Side-chain replacements in a minibinder against PncC

The binder covers an exposed strand of the bacterial nicotinamide-nucleotide amidohydrolase PncC, together with the helices and loops beside it. This 84-residue minibinder pairs its second strand with that target strand and lays its first helix alongside. All structures and outcomes here are computed predictions, and none has been measured.

Target sequence: MRIEERLVRTLTARSLSLCTAESCTGGLIAGRITSVPGASACFEGGIVTYSNRAKTILLGVPAELIEHHGAVSEEVARAMAEGARERLGTDIAVAVTGIAGPAGGSPEKPVGTVFISLAAPGMTSARGFRFEGTRSEIRRRSGDEALNFVLDHLDGKVSE

Starting binder: DDQARTIAFFDAFFARARELIARSRRARAEAKRRGDPHPGDAFLMTARLKDEDGVIGVVVVISPEYADVPGVEFVRIEAEFTLR

Predicted starting complex, target first:
Amino acid sequence: MRIEERLVRTLTARSLSLCTAESCTGGLIAGRITSVPGASACFEGGIVTYSNRAKTILLGVPAELIEHHGAVSEEVARAMAEGARERLGTDIAVAVTGIAGPAGGSPEKPVGTVFISLAAPGMTSARGFRFEGTRSEIRRRSGDEALNFVLDHLDGKVSE
Amino acid sequence: DDQARTIAFFDAFFARARELIARSRRARAEAKRRGDPHPGDAFLMTARLKDEDGVIGVVVVISPEYADVPGVEFVRIEAEFTLR
């Protein structure tokens, strides 16, 4: 069973709703979720932000947070997830921000640096990754980890 | 100030989205209690945020099962806002 099929089945069985906030993945996570027939029973929608201004306007990420920590950071990932959850009023939100390459990396945050955050009632959690590979591979692995993060939460495996 | 007006616009857009999502969730819960496979509530909201260089963000909000249920009222809201 694909990750997204198990996710949709579990969320639907529990009457829980999900939304996404994406940056470097460009809508691929929402696309994977919606590829499952019946996904709209649990998936309410998604927000894709291609710039810092879009993160502030669409997700409510404070501009000073982006200035201080960078758009690719645990702090911004958390704010993106919290923002999406508040904007769309879902039980769960998952957010991804990262550097998919081939350009955009630095010594401190090389290409493949990705932060993923999950927001739910009373908690927000984040995970950091350094993926290797092409832009396409980094984006795909980011999607896998975002969907697994939600499944881990549903299994009681995530703490703040 | 253009950013402030854009934020206010999207605040209103998302308030509407939350209203429609909540309505859809209630309809789904009622359908489930009745054993009805079709909740009878459908909507689509999309928005694009643009600047001088193009689209810098996209929102899609969608209800379940809307396309396959005859007689369901479909609410469609499409919006676009360009920063100057």

Each mutant carries replacements in the binder and is compared with the baseline, the best design so far.

Q: What does p.Gln3Leu do at the start of the first helix?

A: It ranks about the same. Leucine rests against target Ile57 as glutamine does, while binder Leu83 loses touch with that residue. The baseline stays.

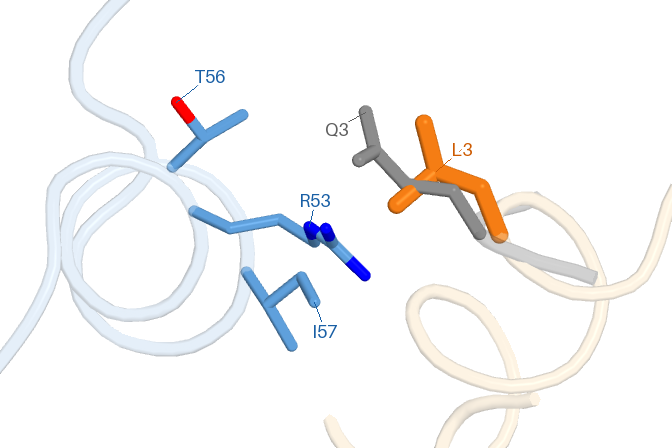
p.Gln3Leu near target Arg53, Thr56 and Ile57, with the old side chain gray, the new one orange and target residues blue. Throughout, dashed lines are the polar contacts of just the one model drawn; a bond that most other predictions lack is treated as absent in the text.

Q: How does p.Lys32Glu/p.Val58Glu fare?

A: Predicted affinity is essentially unchanged, and neither replacement is kept. Helix position 32 only grazes target Ser15 with either charge. In the second strand, Glu58 preserves the backbone hydrogen bond to target Val48 and adds contact with target Tyr50.

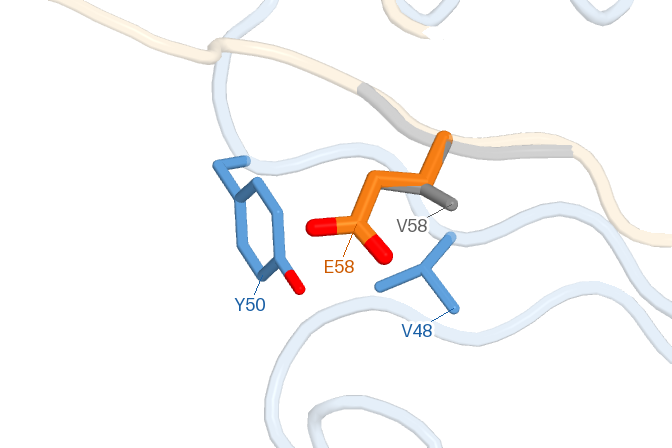
p.Val58Glu beside target Val48 and Tyr50.

Q: What about p.Glu65Leu, in the loop after the second strand?

A: It ranks level with the baseline, which stays. Neither glutamate nor leucine makes a lasting contact with the target here.

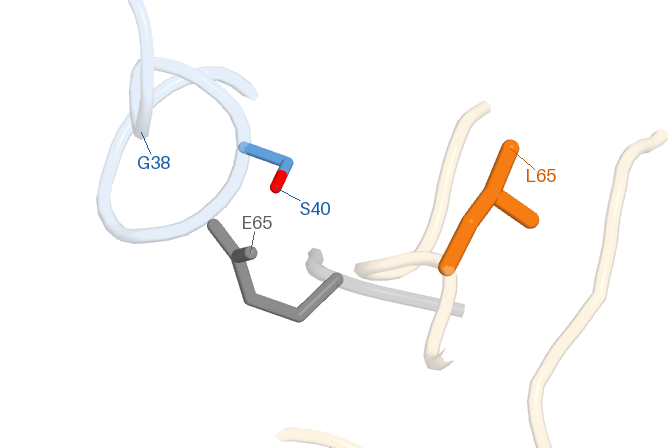
p.Glu65Leu near target Gly38 and Ser40.

Q: What follows from the charge reversal p.Arg18Glu in the first helix?

A: Predicted affinity decreases sharply. Arginine hydrogen-bonds to the backbone of target Arg87 and lies against target Arg87 and Leu88, whereas glutamate holds no steady contact. It is shorter and cannot donate that bond, which probably explains the loss, although neighbouring contacts also shift.

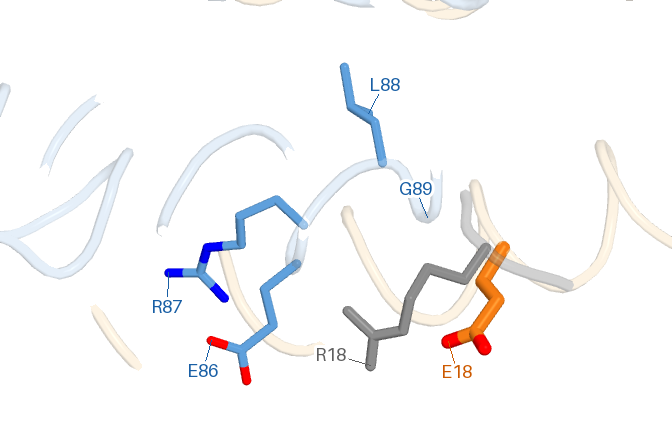
p.Arg18Glu opposite target Glu86, Arg87, Leu88 and Gly89.

Q: How does p.Phe10Tyr/p.Ser63Asp compare?

A: It ranks worse. Helix position 10 still meets target Ile57 and Leu58. Loop position 63 goes from brushing target Ser40 to hydrogen-bonding with it, while binder Pro64 loses its contact there. A hydroxyl may be costly on the hydrophobic patch, but either replacement could be responsible.

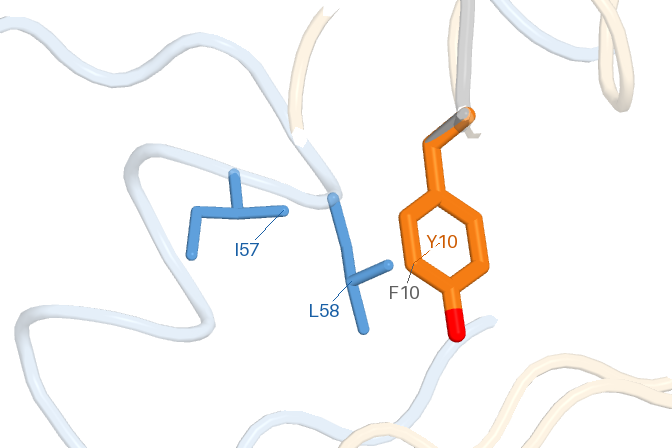
p.Phe10Tyr beside target Ile57 and Leu58.

Q: And p.Phe10Leu alone?

A: The score is comparable, and phenylalanine stays. The smaller leucine reaches target Leu58 but no longer Ile57, and binder Thr6, Asp11 and Phe14 also lose contacts. Remaining hydrophobic may be enough here.

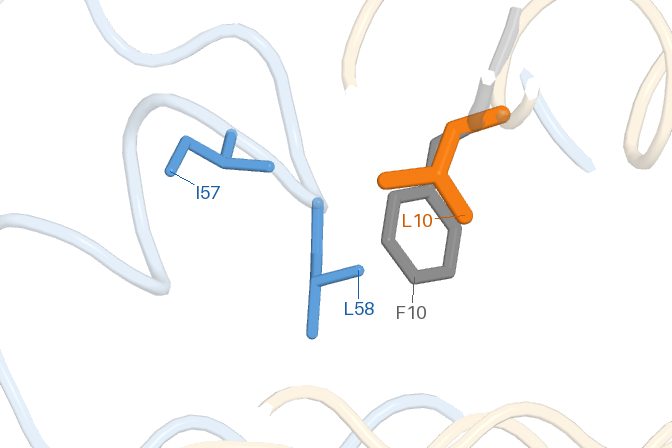
p.Phe10Leu beside target Ile57 and Leu58.

Q: What happens with p.Gly57Tyr in the second strand?

A: It ranks far worse. Glycine sits just within reach of target Val48, Thr49, Tyr50, Ala54 and Leu58. With tyrosine the binder cannot be placed reliably, suggesting that this enclosed spot has no room for a ring.

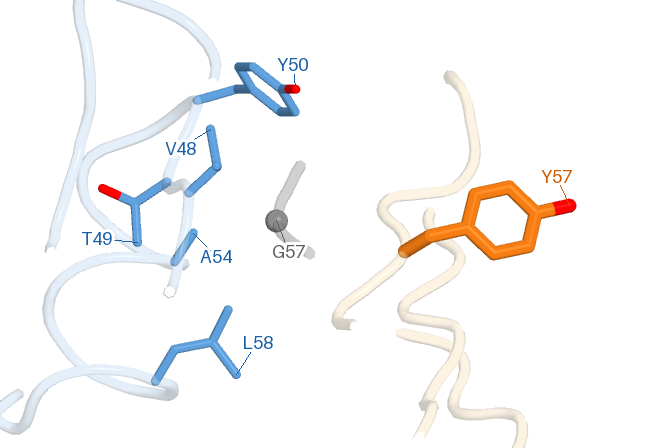
p.Gly57Tyr laid onto the earlier pose, among target Val48, Thr49, Tyr50, Ala54 and Leu58.

Q: Where does p.Val58Ile/p.Val61Met, in the same strand, stand?

A: It is inferior by the score. Position 58 keeps its backbone bond to target Val48, and Met61 settles against target Leu88, which valine only skims. Binder Arg25 switches its salt bridge from target Asp91 to Glu44, and binder Pro64 leaves target Ser40. These shifts single out neither replacement.

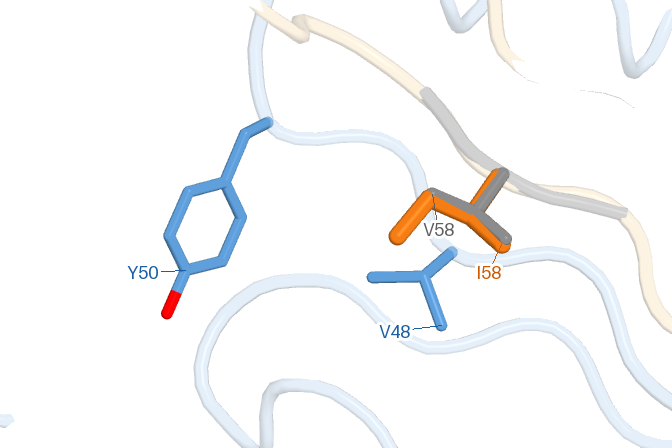
p.Val58Ile beside target Val48 and Tyr50.

Q: What is the effect of p.Pro64Asp in the loop?

A: Predicted affinity increases, and this mutant becomes the baseline. Aspartate touches target Ser40 more lightly than proline does, while elsewhere binder Asp51 gains a salt bridge to target Arg53. Releasing proline's backbone constraint may let the binder seat itself better.

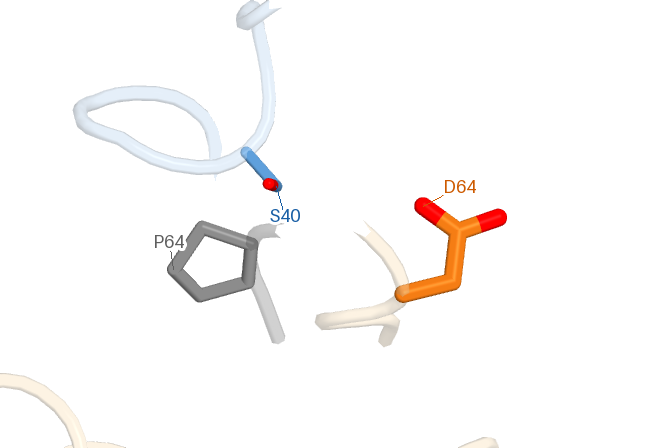
p.Pro64Asp near target Ser40, with the old binder laid onto the new pose.

Q: Does p.Thr6Met in the first helix change the ranking?

A: Not appreciably, so it is not kept. Methionine meets target Ile57 as threonine does. Binder Arg28 gains contact with target Ala41, but binder Ile7 leaves target Ile57, and the salt bridges to target Arg53 and Arg87 lapse.

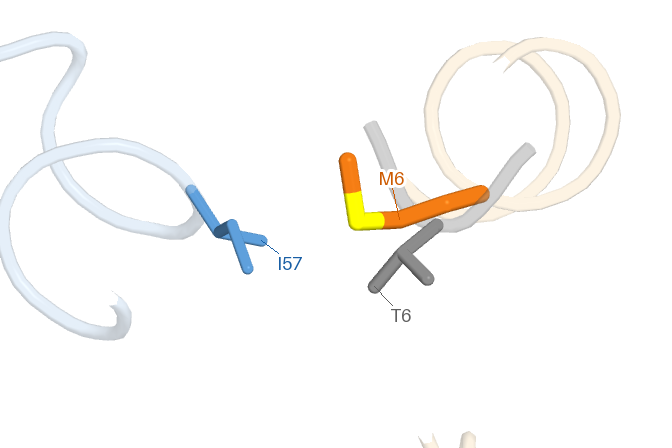
p.Thr6Met beside target Ile57.

Q: How does the strand replacement p.Gly57Val fare?

A: It is far inferior by the score. Glycine's light contacts around target Val48 and Ala54 give way to a complex with no dependable arrangement. As with tyrosine, crowding between the partners is the likely cause.

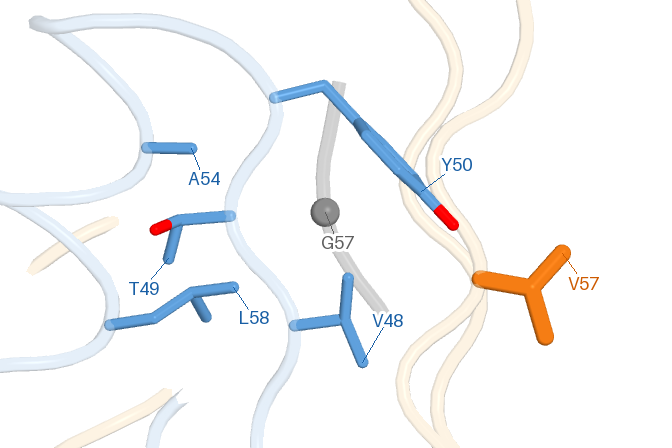
p.Gly57Val laid onto the earlier pose, among target Val48, Thr49, Tyr50, Ala54 and Leu58.

Q: What about p.Val55Ile, earlier in that strand?

A: Predicted affinity holds steady, and valine stays. Both side chains merely brush target Tyr50, so the extra carbon seems to add little.

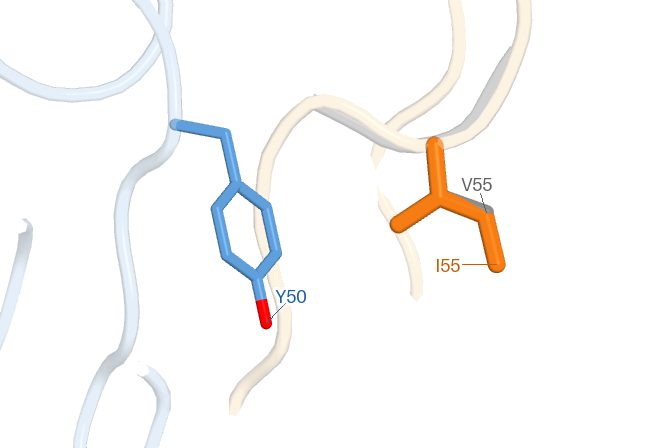
p.Val55Ile near target Tyr50.

Q: What does p.Lys32Arg do in the first helix?

A: It ranks about equal and is not kept. Arginine, like lysine, scarcely reaches target Ser15. The salt bridge from binder Asp51 to target Arg53 disappears without evident cost.

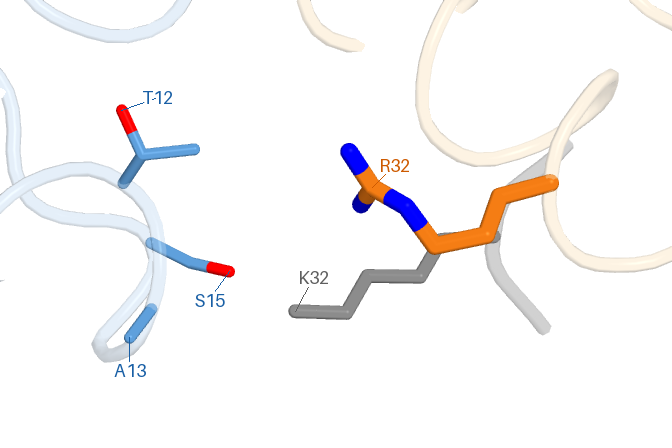
p.Lys32Arg near target Thr12, Ala13 and Ser15.

Q: How does p.Thr6Ala/p.Val58Glu, spanning helix and strand, compare?

A: It is superior by the score, and both replacements join the baseline. Ala6 retains contact with target Ile57. Glu58 keeps the backbone bond to target Val48 and now lies along target Tyr50 and hydrogen-bonds to it, while the salt bridges to target Arg53 and Arg87 are lost. The new bond may help, as may alanine's preference for helices. However, Glu58 brings no gain when paired with Glu32, and Ala6 is never tried alone, so neither can take the credit.

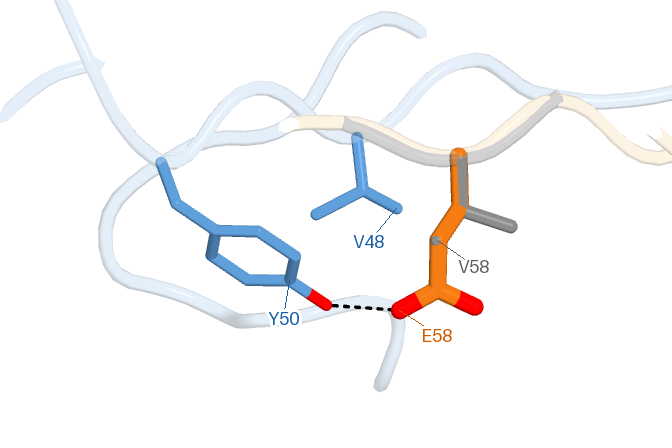
p.Val58Glu beside target Val48 and Tyr50.

Q: What comes of p.Ile62Gly, just past the second strand?

A: It ranks better and is carried forward. The backbone bond to target Glu44 survives removal of the side chain. Binder Val61 gains contact with target Leu88, while binder Glu65 gives up contact with target Gly38 and a backbone hydrogen bond with target Ser40. Glycine's flexibility may ease the strand's exit into the loop.

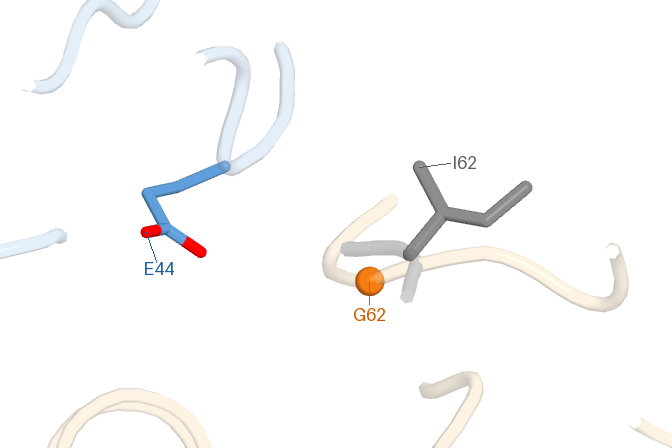
p.Ile62Gly beside target Glu44.

Q: Does p.Phe74Tyr in the third strand matter?

A: Predicted affinity barely moves, and the baseline stays. Neither ring has any sustained contact with the target.

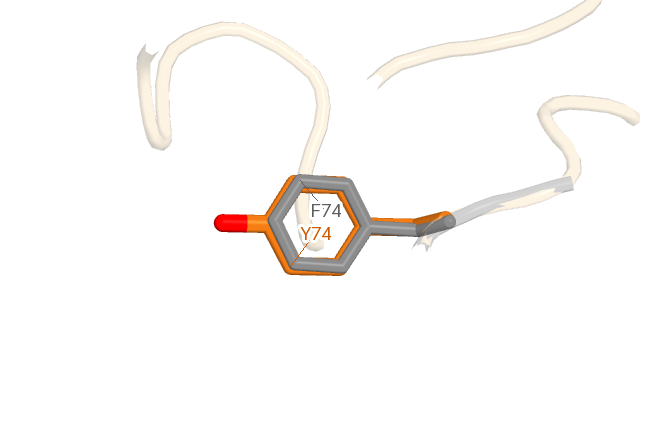
p.Phe74Tyr, with no target residue close enough to draw.

Q: What happens with p.Ile56Trp in the second strand?

A: It ranks about the same and is not kept. The backbone bond to target Tyr50 persists, while the larger side chain trades target Ser51 and Ala54 for Arg53. New contacts from binder Gln3, Asp11 and Val55 bring no net advantage.

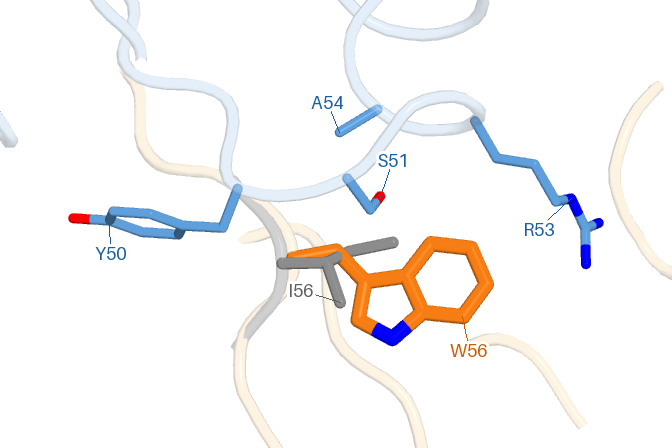
p.Ile56Trp among target Tyr50, Ser51, Arg53 and Ala54.

The best design overall carries p.Thr6Ala/p.Val58Glu/p.Ile62Gly/p.Pro64Asp. It ranks far better than the start, and its interface is predicted with confidence.

Final binder: DDQARAIAFFDAFFARARELIARSRRARAEAKRRGDPHPGDAFLMTARLKDEDGVIGEVVVGSDEYADVPGVEFVRIEAEFTLR

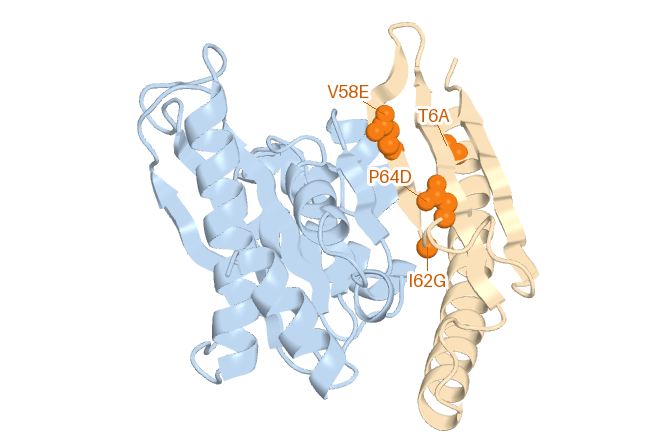
The whole final complex, with the target pale blue, the binder pale orange and side chains that differ from the start as orange spheres.

The predictions favor a binder whose backbone at positions 56, 58, 60 and 62 pairs with target Tyr50, Val48, Gly46 and Glu44, with glycine at binder position 57. Hydrophobic binder residues Phe10, Phe14, Leu49 and Val59 cover the patch formed by target Ile47, Ile57, Leu58 and Leu88, and binder Arg18 reaches the backbone of target Arg87. The predictions also favor Gly62 and Asp64 in the binder's loop, and Ala6 together with Glu58.

They disfavor valine or tyrosine at binder position 57 and glutamate at 18 most strongly, followed by the pairs Tyr10 with Asp63 and Ile58 with Met61. Binder positions 3, 32, 55, 56, 65 and 74 tolerate the replacements tried, without predicted gain.